# Nanobody design against the McjB C-terminal domain

This site poses a problem of mixed chemistry: nonpolar side chains from helices, strands and loops lie among histidines, arginine and backbone polar groups. A binder has to cover nonpolar surface without leaving polar groups buried and unpaired. The target is an actinomycete protein containing the C-terminal domain of the microcin J25-processing protein McjB, and the binder is a 117-residue nanobody.

Target sequence: MSSPETLFAADRPPLSLRLAARLAVAVALPVAHLPPRRIRLLLSMVRRGAAPATYRQAQAARSAVITVSLTCAGKGCLPRSIATALLCRLHGRWPTWRTGVRTGPFGAHAWVEAEGRAVDEGEQVLAFRPLITVEPRRP

Starting nanobody: EVQLVESGGGLVQPGGSLTLSCAASGFTISDYNMAWYRQAPGKKRELVAFIYLDGRTEYMDSVKGRFTISRDNAKNSVYLQMNSLRAEDTAVYYCAALTITSFGSSWGQGTLVTVSS

Modelled complex:
């Protein structure tokens, strides 16, 4: 028997957004296995025509992706970031998608930014040197 | 079978120069950001230089102006030109293809550079 919290969770997005997030995750998971150049090319093509996302739009998309996918809630920063961007794209928007590397200690990360801020990342993201960026185009 | 083979290391006096080469097989380097990192005995690995997909380069502060990373996509190879070598540059040097979710483990054995009078 489900608990009341599975029916009414404080951060649970609507059913339609959860279904869209599942679709975005289903695409993002195989895309995350491509070499970096191919991911950049694909996301650059998908971004075409989209307006910049607001912070709230990107945050809602990221939260929905985490809600529907254990991988994206955990260690899967790359599929999480891709799915977040794709979900924003389904609503005509695009966040800045970034990957980066840190050198002390070595690490790699992928995230999204909107309105000049990393979305739901701690300040530790500032230690990452950007390697790849796919940002919204301005008219 | 993915492979990176580093070469060009050796013994050199301070102020000398070496060119390191990294030949890749089993994958296409033009699809990746590429890097050189090094590890001296008892020290943590450090990123020395990297080259972006678009050809931009970046270097750690202590080698800037002395080292140059380059790639030749037609030869599927990456190079590190090291000039004005110092004793502190002594290390095993590795090249790496940087994936987005994991920061490069070397697929090769590395090449030893020893700078000593």
């Amino acid at each position: 028997m489900s608990s009341p919290e599975t029916l009414f969770a404080a951060d649970r997005p609507p059913l339609s957004l959860r279904l869209a997030a599942r679709l975005a995750v289903a695409v993002a998971l195989p895309v995350a296995h491509l070499p970096p150049r191919r991911i950049r090319l694909l996301l650059s093509m998908v971004r075409r025509g989209a307006a910049p996302a607001t912070y709230r739009q990107a945050q809602a998309a990221r939260s929905a992706v985490i809600t529907v996918s254990l991988t994206c809630a955990g260690k899967g920063c790359l599929p999480r970031s891709i799915a977040t961007a794709l979900l924003c794209r389904l609503h005509g928007r695009w966040p800045t998608w970034r990957t980066g590397v840190r050198t002390g200690p070595f690490g790699a990360h992928a995230w999204v930014e909107a309105e000049g801020r990393a979305v739901d990342e701690g300040e530790q993201v500032l230690a990452f040197r950007p390697l790849i960026t796919v940002e919204p185009r301005r008219p | 079978e993915v492979q990176l083979v580093e070469s060009g290391g050796g013994l050199v006096q301070p102020g000398g120069s070496l060119t390191l080469s990294c030949a890749a097989s089993g994958f296409t380097i033009s699809d990746y950001n590429m890097a050189w990192y090094r590890q001296a005995p008892g020290k943590k690995r450090e990123l020395v230089a990297f080259i972006y997909l678009d050809g931009r380069t970046e270097y750690m502060d202590s080698v800037k102006g002395r080292f140059t990373i380059s790639r030749d996509n037609a030869k599927n190879s990456v190079y590190l030109q090291m000039n004005s070598l110092r004793a502190e540059d002594t290390a095993v040097y590795y090249c790496a293809a940087l994936t987005i979710t994991s920061f490069g483990s070397s697929w090769g054995q590395g090449t030893l550079v020893t700078v000593s009078s």

All structures here are models, and every verdict on binding is predicted from them rather than measured. Each round is compared with the parent sequence, the best design up to that point. Numbering is sequential along each chain, with no antibody scheme, and changes are always in the binder.

Round 1. D31S/L53P/T99D alters all three CDRs. Binder D31 forms salt bridges with target R37 and R38, L53 rests against target P36, R37 and I132, and binder T99 grazes target P36. With these changes, predicted affinity falls sharply. The variant has no reliable pose, possibly because salt bridges are lost or proline distorts CDR2.

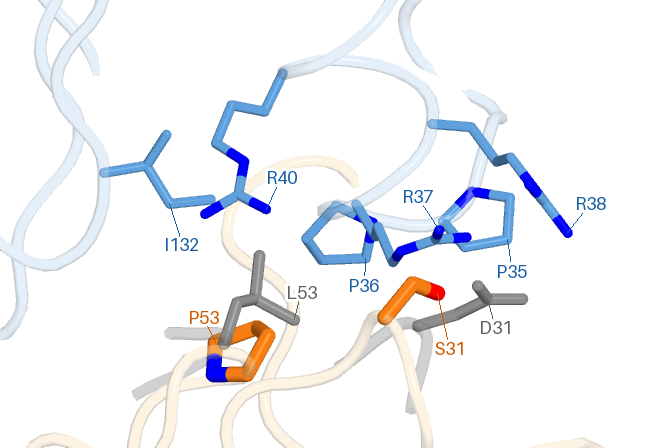
D31S and L53P laid onto the parent's pose near target P36, R37, R38 and I132, with old side chains gray, new ones orange and target residues blue. Here and below, any dashes link polar atoms that lie close in one sampled model; the description keeps to bonds found in a majority of the models.

Round 2. N33R/R56Y changes two residues that lightly touch target L131, with N33 also brushing target I132. Against the parent sequence, the pair is expected to lose heavily on binding. No convincing complex emerges. A charge beside these nonpolar residues may be costly, though the tyrosine could also contribute.

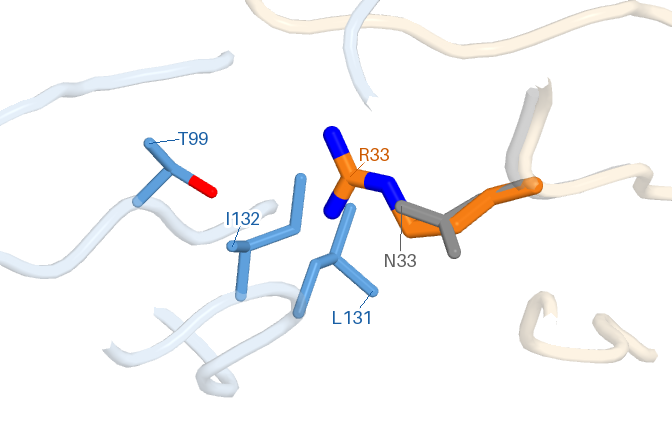
N33R laid onto the parent's pose beside target T99, L131 and I132.

Round 3. N33L/T99S/I100L changes the lightly engaged binder N33 and T99, along with CDR3 residue I100, which contacts target P36, L78, T99 and I132. In this variant the modeled hold on the target is much stronger, and it becomes the parent sequence. The pose shifts: L33 meets target V101 and L131, L100 lies against target P36 and L131, and S99 grazes target A108. Binder A35 and A96 reach target F106, and binder Y37 hydrogen-bonds to the backbone of target T103. Binder D31 gives up its backbone hydrogen bond with target R37 and its salt bridge with R38. Better nonpolar burial plausibly outweighs these losses, but no single change can take the credit.

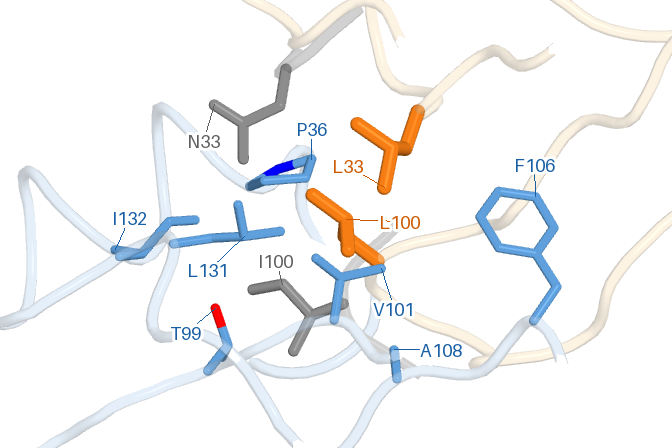
I100L and N33L among target P36, V101, F106, L131 and I132.

Round 4. D31W/A35Y enlarges two CDR1 residues, which touch target P36 and F106 respectively. The computed verdict is strongly detrimental, and the binder cannot be placed with confidence. Tyrosine may not fit where alanine meets the target, although the tryptophan adds bulk too.

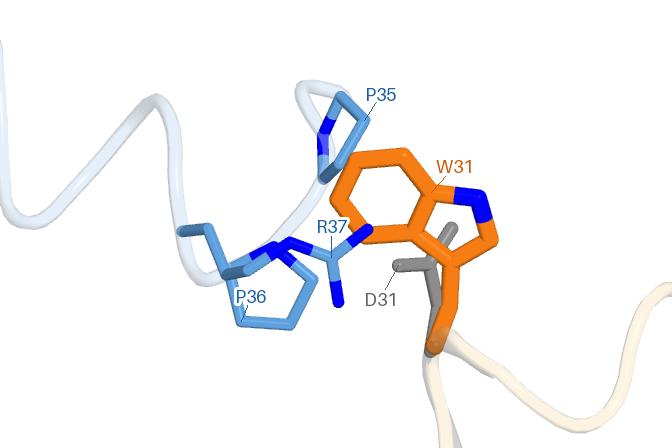
D31W laid onto the parent's pose near target P35, P36 and R37.

Round 5. F103M replaces a CDR3 ring that lies against target C77, L78, A108, H109 and A110. The change yields a binder predicted to be tighter, and it is carried forward. M103 keeps all those contacts except A110, while binder L98 gains target V101. The flexible methionine probably lets the loop settle better than the rigid ring does.

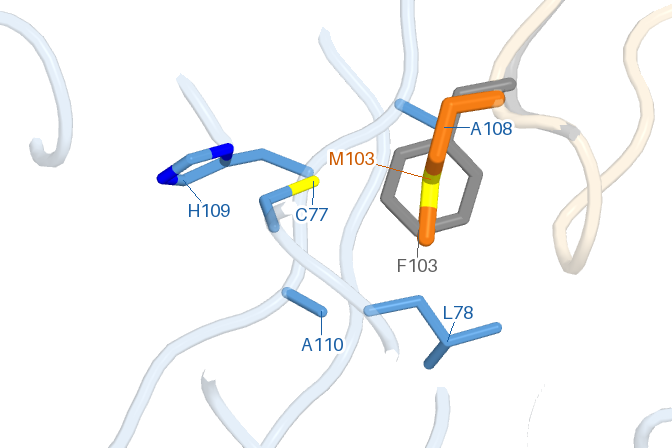
F103M beside target C77, L78, A108, H109 and A110.

Round 6. L98Y changes a CDR3 leucine nestled among target V101, F106, G107 and A108. With tyrosine here, affinity is expected to drop steeply. No dependable pose is found, suggesting that the space is too tight for the ring or too nonpolar for its hydroxyl.

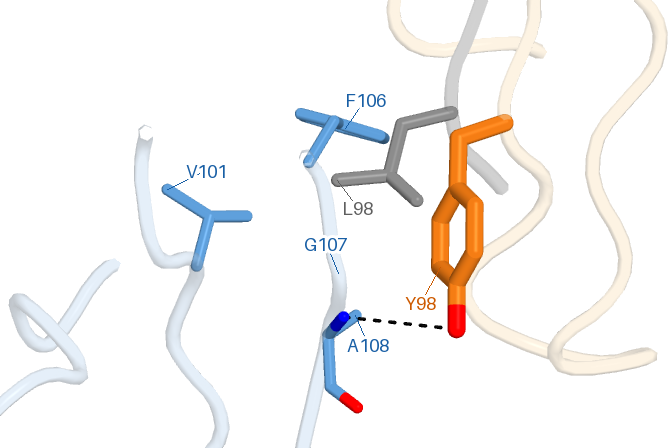
L98Y among target V101, F106, G107 and A108.

Round 7. D31S/L53E/M103F changes D31, next to target P36, and L53, which now has no stable contact, and restores the ring where M103 meets target C77, L78, A108 and H109. Against the parent sequence, it is predicted to lose by a wide margin. S31 makes no lasting contact, E53 touches target P36, and F103 regains target A110. Among the effects elsewhere, binder L33 loses target L131 and binder L98 loses target V101, so looser central packing may be the cause.

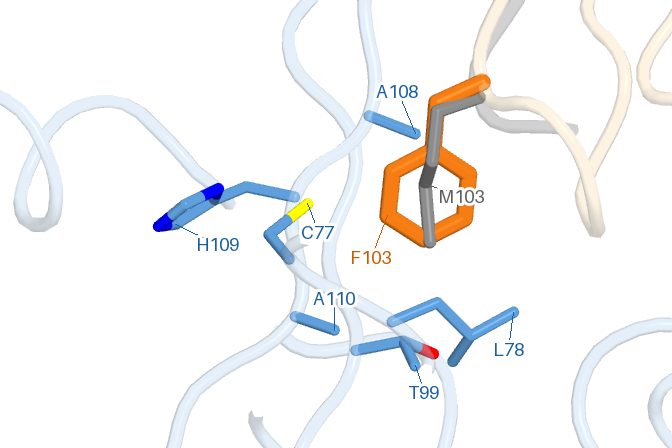
M103F near target C77, L78, A108, H109 and A110.

Round 8. Y52Q/L100I/T101I spans CDR2 and CDR3. Y52 hydrogen-bonds to target R129 and covers L131, L100 contacts target P36 and L131, and T101 contacts target P36 and L78. The variant's modeled hold is much weaker. Q52 keeps target L131 but lacks the hydrogen bond, I100 trades target L131 for target T99, and I101 only skims the surface around target H33 and L78. Any of these losses could matter.

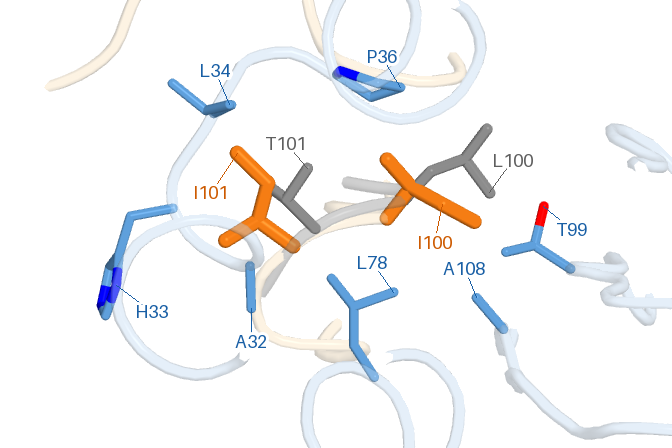
L100I and T101I near target H33, P36, L78 and T99.

Round 9. M103F/S105Q changes the methionine beside target C77 and L78 and a CDR3 serine that brushes target F106. The computed verdict is detrimental. Q105 rests on target F106 and hydrogen-bonds to its backbone, but F103 loses target L78 while gaining A110, and binder L98 again loses target V101. The new bond apparently does not repay the disturbed packing.

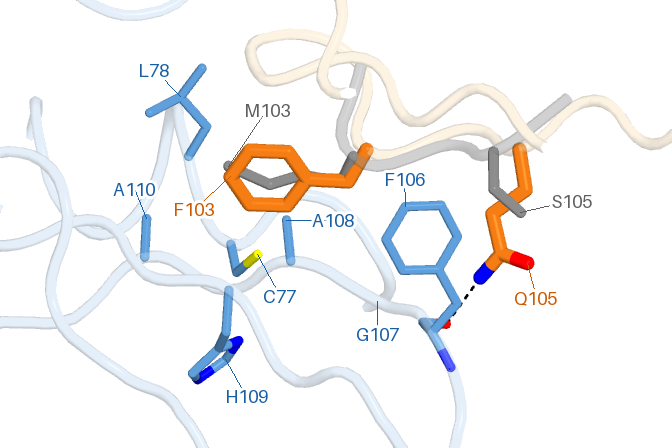
M103F and S105Q near target C77, L78, F106 and A110.

Round 10. F50I/T101K replaces a CDR2 ring lying on target V101 and F106 and the threonine touching target P36 and L78. The pair yields a binder predicted to be tighter, which becomes the parent sequence. I50 retains target F106, while K101 lies along target H33 and hydrogen-bonds to its backbone. The gain could come from that bond, from reduced crowding at position 50, or from both.

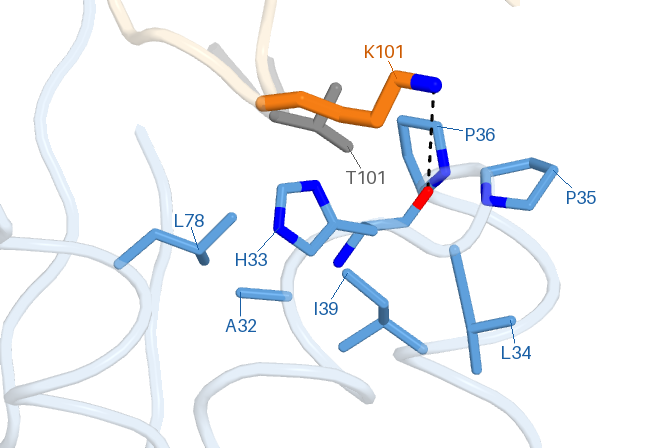
T101K near target H33, P36 and L78.

Round 11. L100K changes the leucine that spans target P36 and L131. With lysine here, predicted affinity decreases greatly, and no reliable pose remains. The likely cost is stripping water from a charged group between nonpolar side chains.

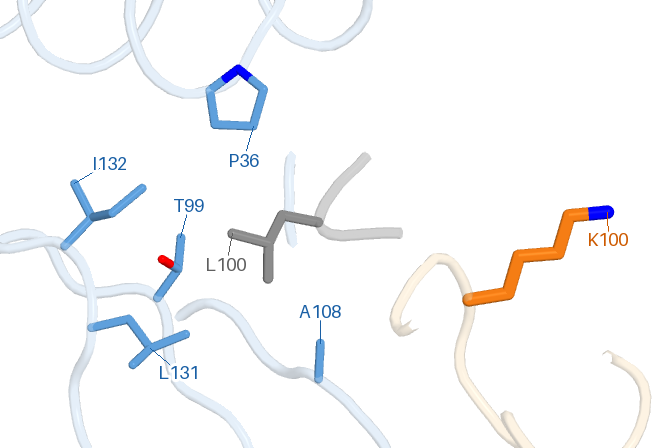
L100K laid onto the parent's pose near target P36, L131 and I132.

Round 12. L100S/M103F/S105F changes that same leucine, the methionine beside target C77 and L78, and S105, which now rests on target F106. Against the parent sequence, the set is expected to lose badly. The pose is too uncertain for contacts to explain the result, though removing the leucine is a plausible contributor.

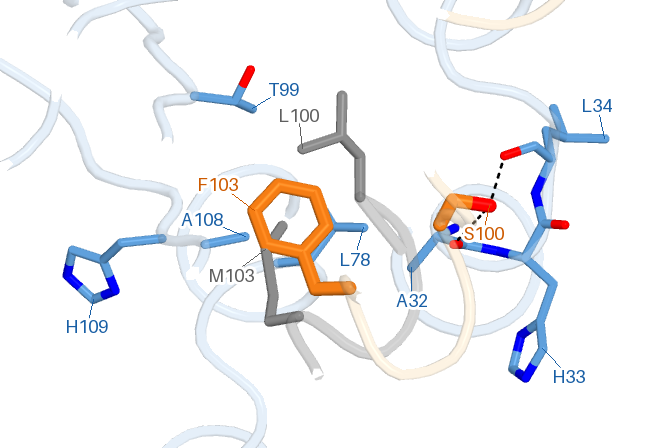
M103F and L100S near target H33, L78, A108 and H109.

Round 13. L100G alone removes the side chain between target P36 and L131. The modeled hold is far weaker, with no trustworthy pose. Since no charge is added, the leucine's packing itself seems important, although glycine may also loosen the loop.

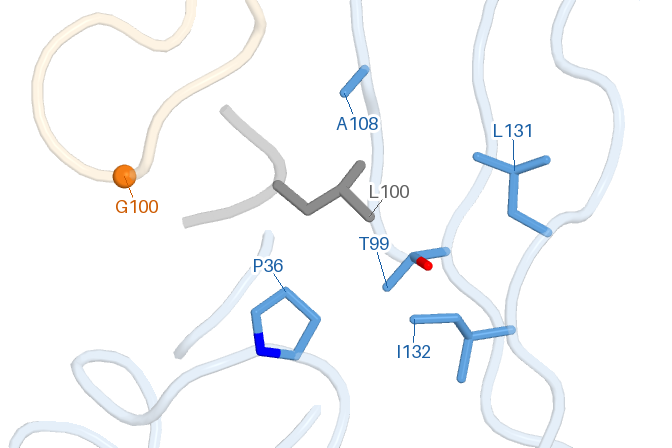
L100G laid onto the parent's pose near target P36, L131 and I132.

Round 14. A97T/K101I changes a CDR3 alanine that grazes target F106 and the lysine bonded to the backbone of target H33. The computed verdict is strongly detrimental. T97 still only grazes target F106, and I101 touches target H33 without the hydrogen bond. These differences do not readily explain so large a loss, and either branched side chain might be straining the loop.

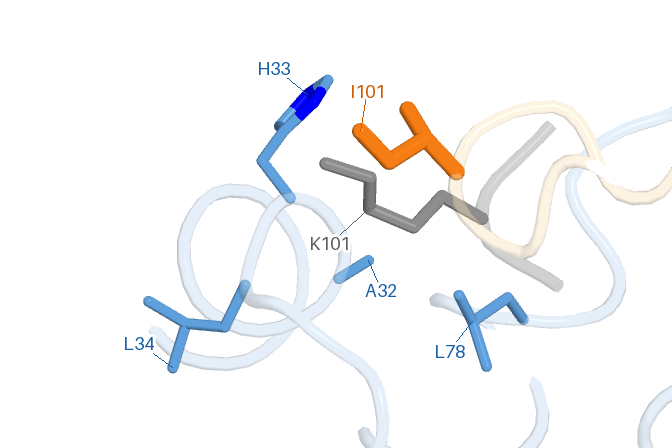
K101I near target A32, H33, L34 and L78.

Round 15. Y52M replaces the tyrosine that hydrogen-bonds to target R129 and lies over L131. The change yields a binder predicted to be much looser. M52 keeps the contact with target L131 but loses the bond, as glutamine does in round 8. This suggests that the position benefits from a rigid ring holding a hydroxyl toward the arginine.

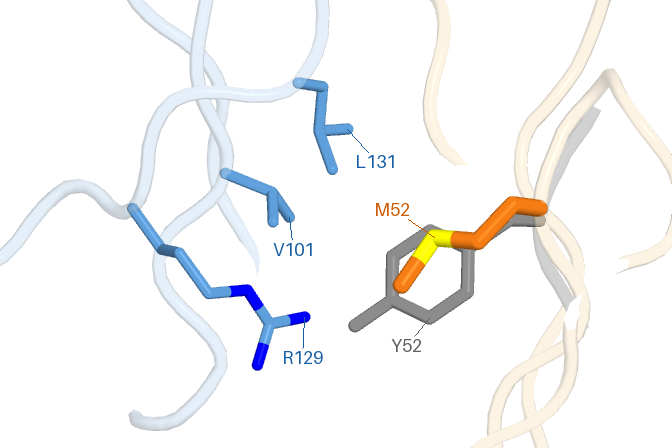
Y52M near target V101, R129 and L131.

Round 16. K101T/S102T changes the lysine on target H33 and a neighboring serine with no stable contact. With these changes, affinity is expected to stay about the same, and the parent sequence is kept. T101 returns to target P36, while T102 remains unengaged. The bond to target H33 therefore looks replaceable, which leaves the source of the gain in round 10 open.

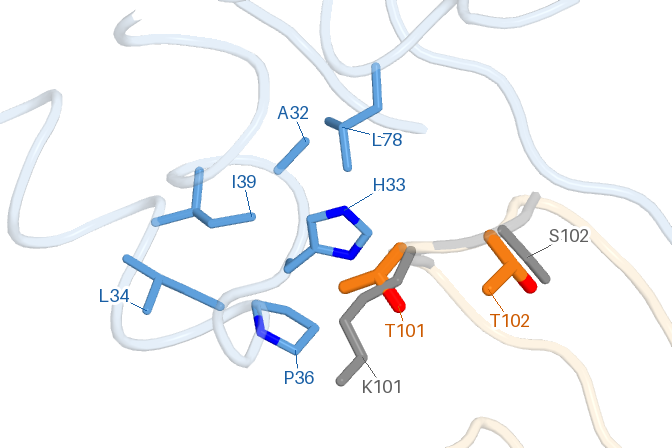
K101T and S102T near target H33, P36 and L78.

The best design is the one from round 10. It carries N33L/F50I/T99S/I100L/T101K/F103M, has a confidently modeled interface, and is predicted to bind far better than the starting nanobody.

Final sequence: EVQLVESGGGLVQPGGSLTLSCAASGFTISDYLMAWYRQAPGKKRELVAIIYLDGRTEYMDSVKGRFTISRDNAKNSVYLQMNSLRAEDTAVYYCAALSLKSMGSSWGQGTLVTVSS

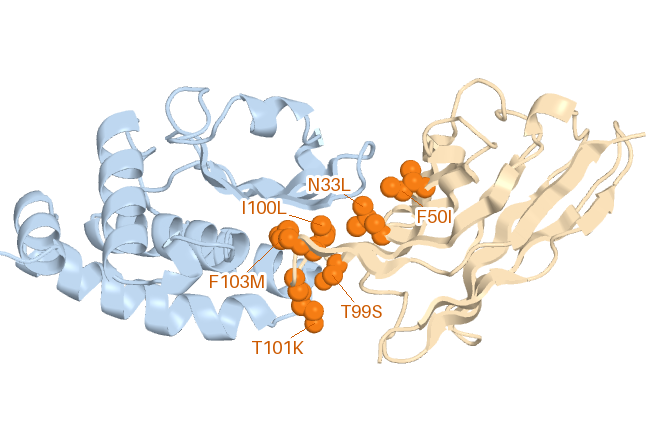
The whole final complex, with the target pale blue, the binder pale orange and side chains that differ from the start as orange spheres.

For this target, the predictions favor a center of medium-sized nonpolar side chains. The clearest cases are binder L98 against target V101 and F106 through A108, L100 between target P36 and L131, and methionine in preference to phenylalanine at 103, beside target C77, L78, A108 and H109. Binder L33 and I50 fit the same pattern, though neither is tested alone, and binder A35, A96, S105 and W107 help enclose target F106.

Around that center, the predictions favor tyrosine at binder 52, hydrogen-bonded to target R129. The final model also pairs binder E58 with that arginine and binder Y37 with the backbone of target T103. Position 101 appears to accept lysine or threonine, whereas both variants with isoleucine there fare poorly, each alongside other changes. The predictions argue against a charged or missing side chain at 100, tyrosine at 98 and loss of the tyrosine at 52. Less directly, they also disfavor arginine at 33 and added bulk at 35.